An arginine on a loop, flanked by basic residues on the neighbouring strands, was the most distinctive feature of the site on the target, an HTH hxlR-type domain-containing protein from Actinomycetes. Nearby helices added a nonpolar patch with a polar rim. The binder was a 94-residue minibinder. All structures and outcomes described here were computed, and none was measured in an experiment.

Target sequence: MSPVKVADELCTVSLPAALLGERWTLLLLRQAFLGTRRFEDFQSAMDISRSVLTERLAKLVDEGILRRVAYKDVRTRHEYRLTEKGLDLYPVLMALRKFGDKWMSPEGGTSFDLHHHECGGNVDVRVHCATCGNELSARDVRVTPLR

Starting binder sequence: SYEKALEFIEKNKSKYQIYKDSILDELDDNAEEYGVTEEDLEELEEYVDSEEDDAELHLEFFRKVMKILDKDSKEELIELYGDDEDFVEFLKEQ

Predicted structure:
Amino acid sequence: MSPVKVADELCTVSLPAALLGERWTLLLLRQAFLGTRRFEDFQSAMDISRSVLTERLAKLVDEGILRRVAYKDVRTRHEYRLTEKGLDLYPVLMALRKFGDKWMSPEGGTSFDLHHHECGGNVDVRVHCATCGNELSARDVRVTPLR
Amino acid sequence: SYEKALEFIEKNKSKYQIYKDSILDELDDNAEEYGVTEEDLEELEEYVDSEEDDAELHLEFFRKVMKILDKDSKEELIELYGDDEDFVEFLKEQ
């Protein structure tokens, strides 16, 4: 099987990889899923410069993953909230967490405990066949180019 | 010039909209340190209240900020953005 070309614009992994692979972007999204919404709170949580944070937020807003939302306490200010498109990245972050917990956590722990609000159960991510329901690994999948 | 400043912002309006948000937050959270009054903050709020990504709106915000702040406060604010040399130069010219 010939290798798939890196610059294939039809590859739906290449587009999100270009966005998400930029330094800080995945960590920013992690903070957003943890409930961080304010610019200053992102900056302090991430130890990131204002200019880099601004560029990453601007890209995520332009992509429709975050949206700039007005809120009012004493004064109208803005926060950055996950959109429905942004929420669809949750399984991606959970898969990264699962990988990191298994292979990159030498103390065998995680810094956050995530549980289903209703039953208290654990969060997990798995790949299944859309037809038969069997759980799949990469060894169970064949790649067939459509072009 | 006003036209050159406007062209600078037009190149990346989304970036400067978010810089407005971060600057208002910094001034509001540290108003005493920057010597910024509640009336100043109310005026600045008008420039971020719009959901429009409008370069003239962004430019007027930055010019208002630089008019309100004294020399030491300007230097303190600009330092926070120091790794964006083009923005630092832009702010110093307002």
């Amino acid at each position: 099987m010939s290798p798939v070309k890196v610059a294939d614009e039809l590859c739906t992994v290449s587009l999100p990889a270009a966005l998400l692979g930029e330094r800080w972007t995945l960590l920013l999204l992690r903070q957003a899923f943890l409930g961080t919404r304010r610019f200053e709170d992102f900056q302090s949580a991430m130890d990131i410069s204002r200019s880099v944070l601004t560029e990453r937020l601007a890209k995520l807003v332009d992509e429709g993953i975050l949206r700039r939302v007005a809120y009012k306490d004493v004064r109208t200010r803005h926060e950055y909230r996950l959109t429905e498109k942004g929420l669809d990245l949750y399984p991606v972050l959970m898969a990264l967490r699962k990988f990191g917990d298994k292979w990159m956590s030498p103390e065998g722990g995680t810094s956050f405990d995530l549980h289903h609000h209703e039953c208290g159960g654990n969060v997990d991510v798995r790949v299944h066949c859309a037809t038969c329901g069997n759980e799949l690994s990469a060894r169970d999948v064949r790649v067939t180019p459509l072009r | 010039s006003y036209e050159k400043a406007l062209e600078f912002i037009e190149k990346n309006k989304s970036k400067y909209q978010i810089y407005k948000d971060s600057i208002l937050d910094e001034l509001d959270d540290n108003a005493e340190e920057y010597g910024v009054t509640e009336e100043d903050l109310e005026e600045l709020e008008e420039y971020v209240d719009s959901e429009e990504d409008d370069a003239e709106l962004h430019l007027e915000f930055f010019r208002k900020v630089m008019k309100i702040l004294d020399k030491d406060s300007k230097e303190e604010l600009i330092e926070l953005y120091g790794d964006d040399e083009d923005f630092v130069e832009f702010l110093k010219e307002q």

In the starting design, which served as the first lead, binder helix 2 set Ile18 against target Phe39, Thr54, Leu57, Ala58 and Tyr80. Acidic side chains on binder helices 2 and 3 paired with target Arg50, Arg68, Arg75 and Arg77. Each variant was made by mutating the current lead and was compared with it.

Asp28Lys+Tyr81Met reduced predicted binding. Binder Asp28 had formed salt bridges with target Arg75 and Arg77. Lysine gained a hydrogen bond to the target Thr76 backbone but put a positive charge beside Arg77, a plausible penalty. Binder Met81 still lay against target Arg50.

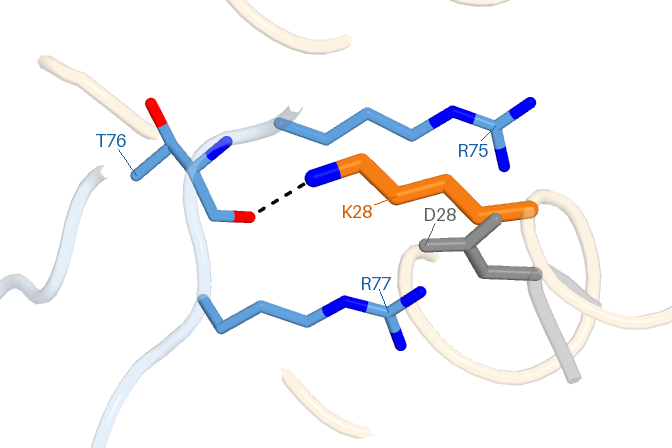
Asp28Lys is shown with target Arg75, Thr76 and Arg77, with the old side chain in gray, the new one in orange and target residues in blue. These views use one predicted model apiece and draw its polar contacts as dashes; the text goes by what most predictions agree on, which may be fewer bonds.

With Lys15Glu+Tyr81Leu, predicted binding was reduced. The salt bridge from binder Lys15 to target Glu55 gave way to two neighbouring negative charges, and binder Leu81 only grazed target Arg50. Either change could have contributed.

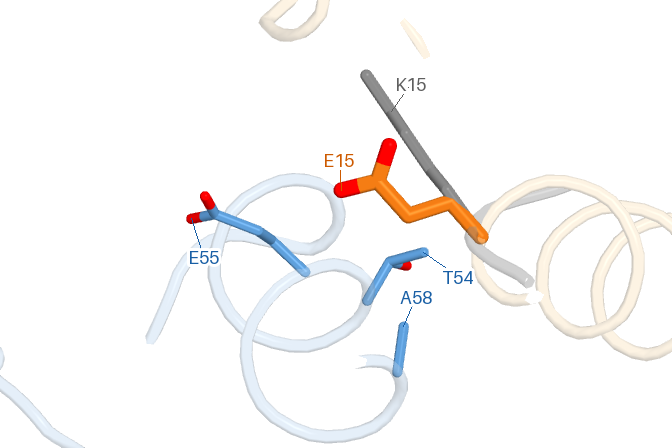
Lys15Glu is shown with target Thr54, Glu55 and Ala58.

Tyr19Asn+Tyr81Gln left predicted binding essentially unchanged and was not kept. Binder Tyr19 had rested on target Ser51 and Thr54, and binder Tyr81 on target Arg50. The smaller amides made little contact, suggesting that neither ring was essential.

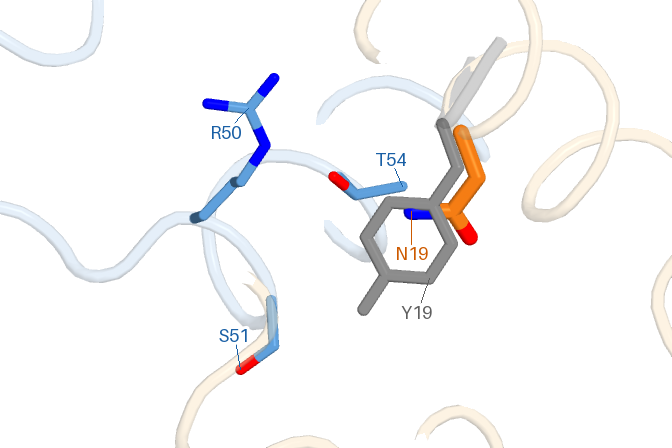
Tyr19Asn is shown with target Arg50, Ser51 and Thr54.

For Ile18Leu+Asp25Leu, predicted binding was reduced. Binder Leu18, branched differently from isoleucine, kept target Leu57, Ala58 and Tyr80 but lost Phe39 and Thr54. Binder Leu25 touched target Glu40 and Arg77 without the former salt bridge. Poorer fit and lost charge pairing were both possible causes.

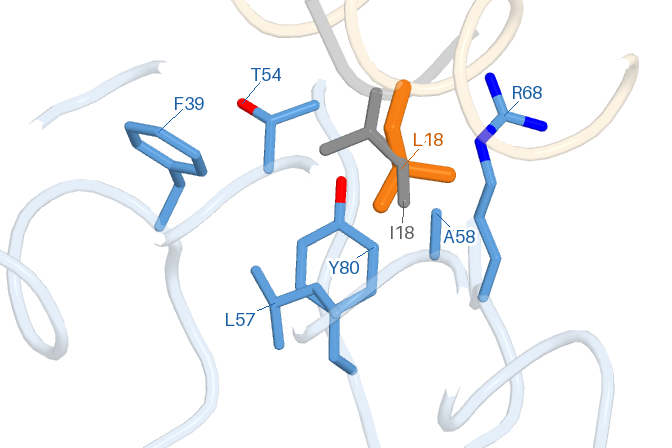
Ile18Leu is shown with target Phe39, Thr54, Leu57, Ala58 and Tyr80.

Asp25Glu+Asp29Met reduced predicted binding. Both binder aspartates had formed salt bridges with target Arg77. Their replacements lay against target Glu40 instead, which removed both bridges and brought the new glutamate near a like charge.

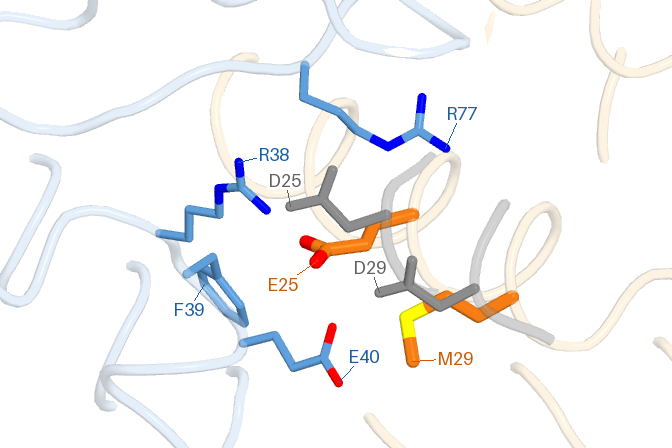
Asp25Glu+Asp29Met is shown with target Arg38, Phe39, Glu40 and Arg77.

The Ser22Gly+Tyr81Pro variant had reduced predicted binding. Binder position 22 traded contact with target Phe39 for a backbone hydrogen bond to target Arg50, while position 81 lost its packing against that arginine. Glycine and proline both tend to destabilize helices, which may have mattered in binder helices 2 and 5.

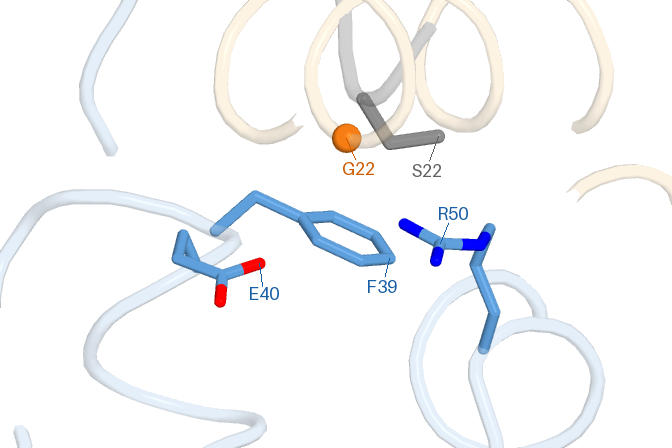
Ser22Gly is shown with target Phe39, Glu40 and Arg50.

Asp25Glu+Glu42Asp improved predicted binding and became the current lead. Binder Glu25 gave up the salt bridge to target Arg77 but stayed against it and hydrogen-bonded to the target His78 backbone. On binder helix 3, Asp42 formed a salt bridge with target Arg75, which the glutamate had scarcely contacted. Asp25Glu had fared differently alongside Asp29Met, so the accompanying mutation appeared to matter.

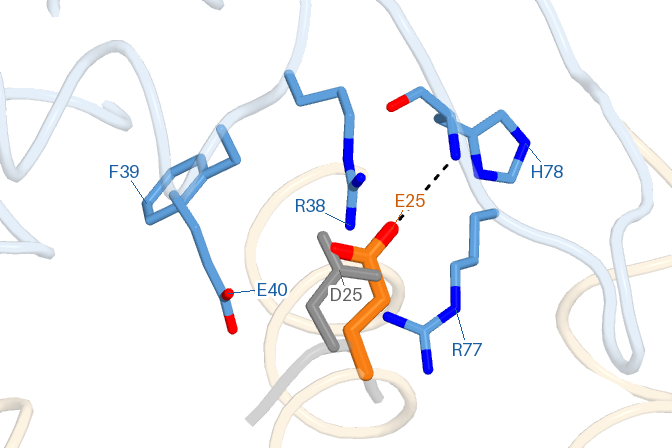
Asp25Glu is shown with target Glu40, Arg77 and His78.

With Asp21Asn+Asp84Asn, predicted binding was reduced. At binder position 21, a salt bridge to target Arg68 became a hydrogen bond from a neutral amide. Asn84, in a binder loop, stayed on target Ser51 and removed a like charge near target Glu55, so the lost bridge seemed the likelier cause.

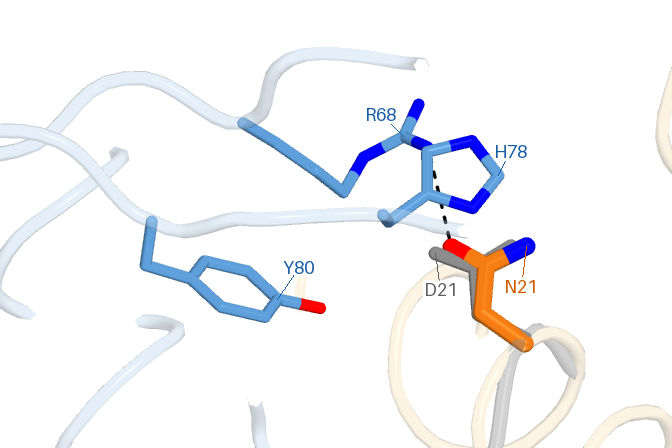
Asp21Asn is shown with target Arg68, His78 and Tyr80.

Asp49Glu+Tyr81Gly left predicted binding about unchanged, and the current lead stood. Binder position 49 exchanged a hydrogen bond to target Thr76 for a salt bridge to target Lys72. Binder Gly81 no longer reached target Arg50, but binder Tyr19 and Ser22 did, perhaps compensating.

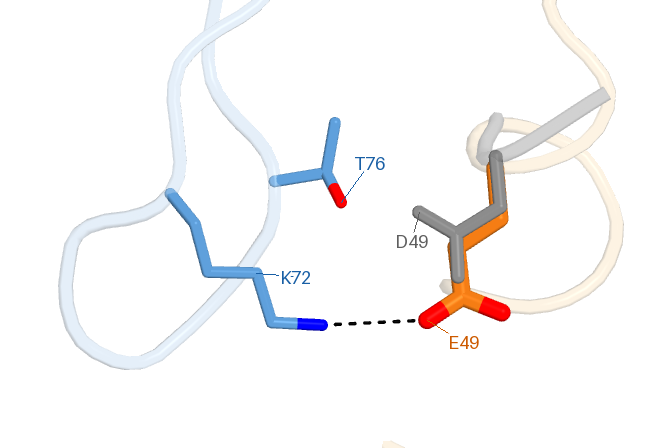
Asp49Glu is shown with target Lys72 and Thr76.

Val48Phe+Asp83Tyr reduced predicted binding. Contact at binder position 48 shifted from target Thr76 to His78, and binder Asp49 lost its hydrogen bond to that threonine. In the binder loop, Tyr83 merely leaned on target Ser49, whereas aspartate had hydrogen-bonded to both Ser49 and Ser51.

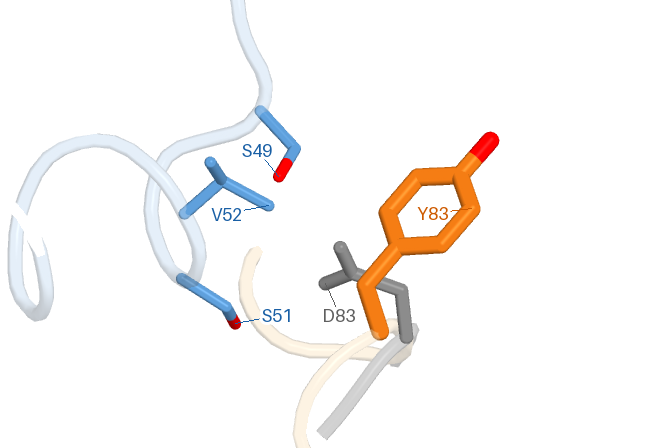
Asp83Tyr is shown with target Ser49, Ser51 and Val52.

For Asp42Glu+Val48Tyr, predicted binding was reduced. Reverting binder position 42 removed its salt bridge to target Arg75. Binder Tyr48 kept contact with target Thr76 and added a hydrogen bond to target His78. The lost bridge, the bulk of the ring or both may have been responsible.

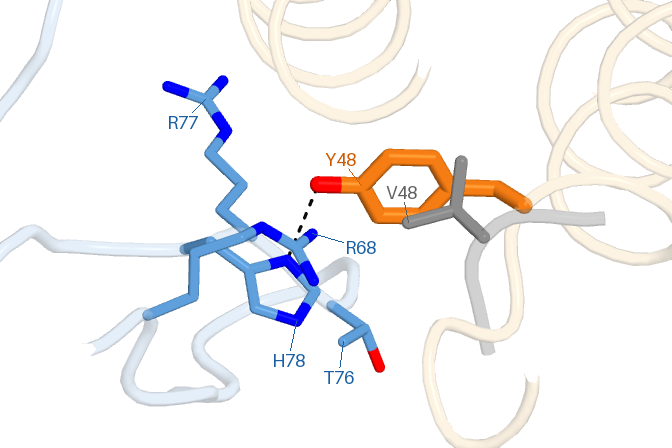
Val48Tyr is shown with target Arg68, Thr76, Arg77 and His78.

Ile18Phe+Glu25Trp greatly reduced predicted binding. Binder Phe18 reached target Val61 and Arg68 at the expense of Phe39 and Thr54, the same two contacts that leucine had lost. Binder Trp25 spread over target Arg38, Glu40 and Arg77, lacking both the negative charge and the hydrogen bond to the target His78 backbone.

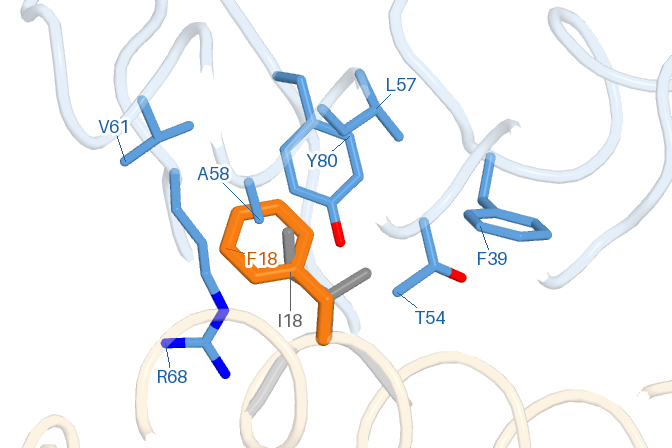
Ile18Phe is shown with target Phe39, Thr54, Leu57, Ala58, Val61, Arg68 and Tyr80.

With Gln17Asp+Glu25Tyr, predicted binding was sharply reduced. Binder Asp17 still touched target Arg68, and binder Tyr25 preserved the contacts with target Arg77 and the His78 backbone. Loss of the charge at position 25, and of the bridge from binder Lys15 to target Glu55, may have contributed, but the contacts did not explain so large a drop.

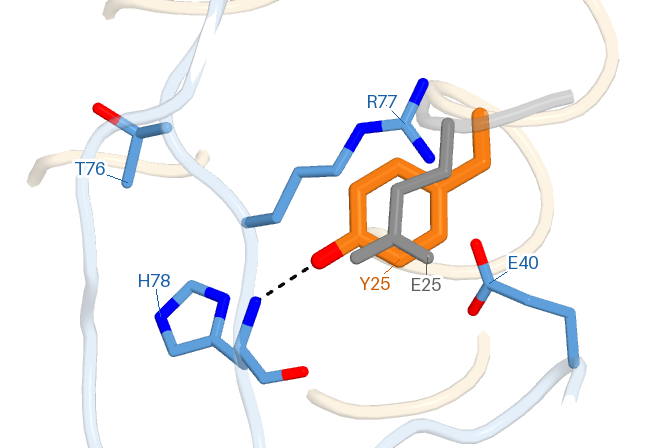
Glu25Tyr is shown with target Glu40, Thr76, Arg77 and His78.

Ser14Thr+Ser22Val improved predicted binding and was carried forward as the current lead. Binder Thr14 retained the contact with target Ala58 and the hydrogen bond to target Asp62, while adding packing against Val61 and Asp62. Binder Val22 met target Phe39 as serine had, but with a nonpolar surface. Both mutations plausibly filled out the edges of the nonpolar patch, although neither was tested alone.

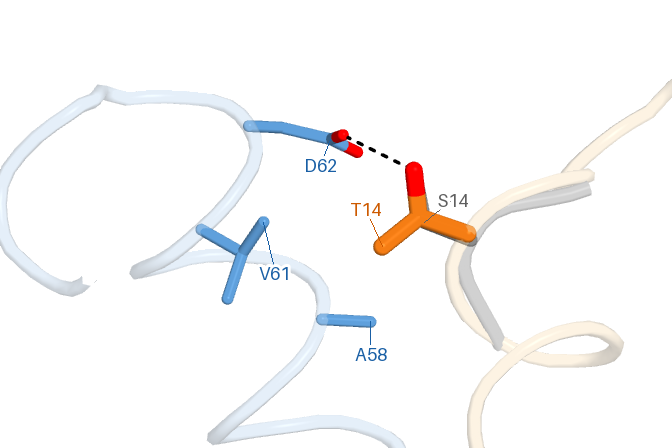
Ser14Thr is shown with target Ala58, Val61 and Asp62.

The Asp21Asn+Glu25Arg variant showed reduced predicted binding. Binder Asn21 again replaced the salt bridge to target Arg68 with a hydrogen bond. Binder Arg25 placed a positive charge next to target Arg77, which also lost its bridge to binder Asp29. Both mutations probably worsened the charge match with this basic surface.

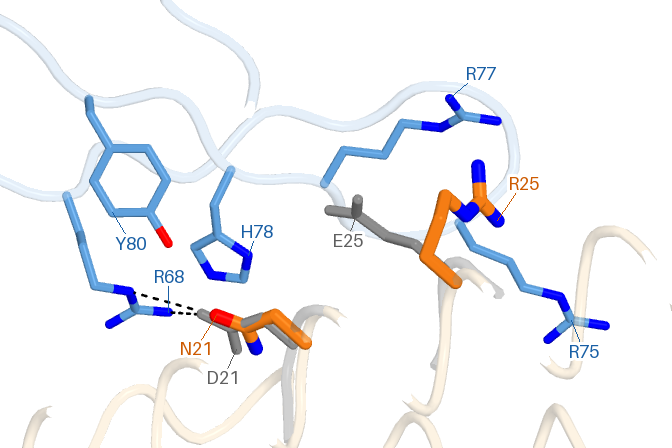
Asp21Asn+Glu25Arg is shown with target Arg68, Arg77 and His78.

After Asp29Glu+Leu80His, predicted binding was effectively unchanged, and the pair was not adopted. Binder Glu29 preserved the salt bridge to target Arg77, suggesting that either acid could serve. Binder His80 added a hydrogen bond to the existing contact with target Arg50, without evident net benefit.

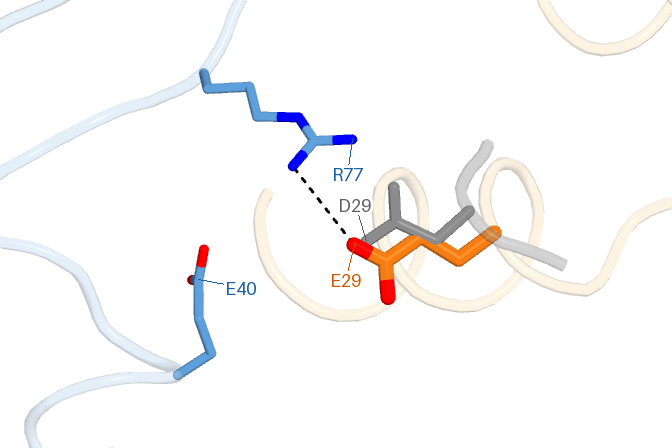
Asp29Glu is shown with target Glu40 and Arg77.

Val22Leu+Leu24Tyr left predicted binding about unchanged and was set aside. Binder Leu22 remained on target Phe39, and binder Tyr24 lay against target Arg75, where leucine had only brushed target Thr76. Losses elsewhere, including the bridge from binder Glu26 to target Arg50, may have offset any gain.

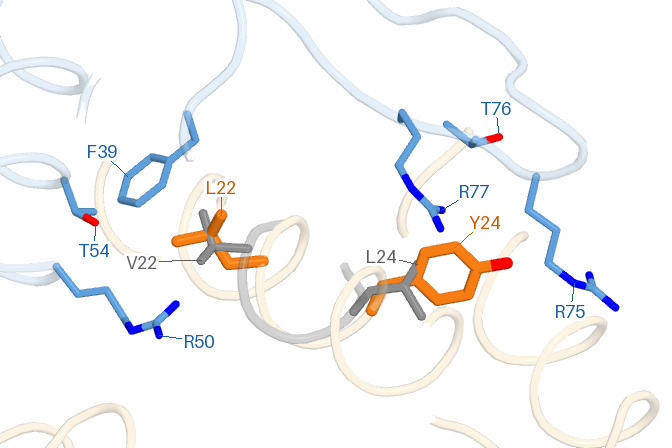
Val22Leu+Leu24Tyr is shown with target Phe39, Arg50, Arg75 and Thr76.

With Asp49Ala+Glu51Lys, predicted binding was essentially unchanged, and the current lead was retained. Binder Ala49 touched target Thr76 without the former hydrogen bond. In a binder loop, Glu51 had formed a salt bridge with target Arg68 and a hydrogen bond with target His78, whereas lysine made no lasting contact. These polar interactions thus appeared dispensable.

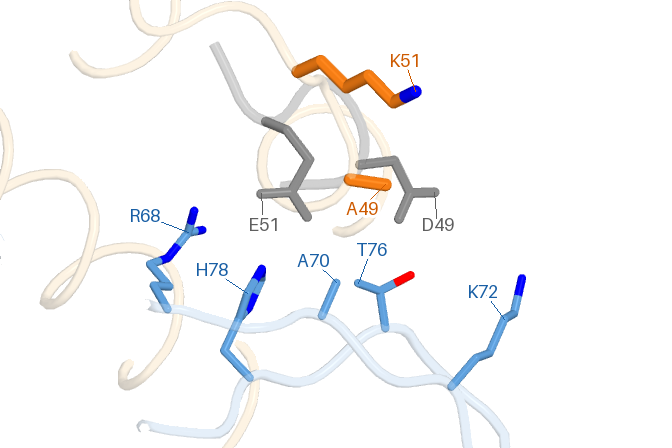
Asp49Ala+Glu51Lys is shown with target Arg68, Lys72, Thr76 and His78.

The best design overall carried Ser14Thr+Ser22Val+Asp25Glu+Glu42Asp. Its predicted binding was greatly improved over the start, and its interface was modelled with confidence.

Final binder sequence: SYEKALEFIEKNKTKYQIYKDVILEELDDNAEEYGVTEEDLDELEEYVDSEEDDAELHLEFFRKVMKILDKDSKEELIELYGDDEDFVEFLKEQ

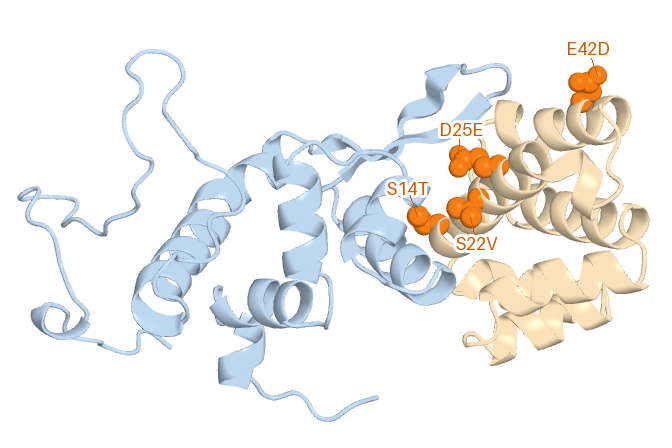
The whole final complex is shown with the target in pale blue, the binder in pale orange and the side chains that differ from the start as orange spheres.

Because mutations came in pairs, preferences at single positions remained inferences. Against the target's nonpolar patch, the predictions favored compact side chains on binder helix 2: isoleucine at 18, threonine at 14 beside target Val61 and Asp62, and valine or leucine at 22 against target Phe39. Against the basic surface they favored binder acids: Asp21 for target Arg68; Glu25, Asp28 and either acid at 29 for target Arg77; and Asp42, alongside the unmutated Glu38 and Glu45, for target Arg75. Binder positions 19, 24, 49, 51, 80 and 81 tolerated some substitutions. The predictions favored avoiding positive charge at binder positions 25 and 28, neutral replacements for the acids at 21, 25 and 29, an acid at 15, leucine at 18, aromatic rings at 18, 25, 48 and 83, and the combination of glycine at 22 with proline at 81.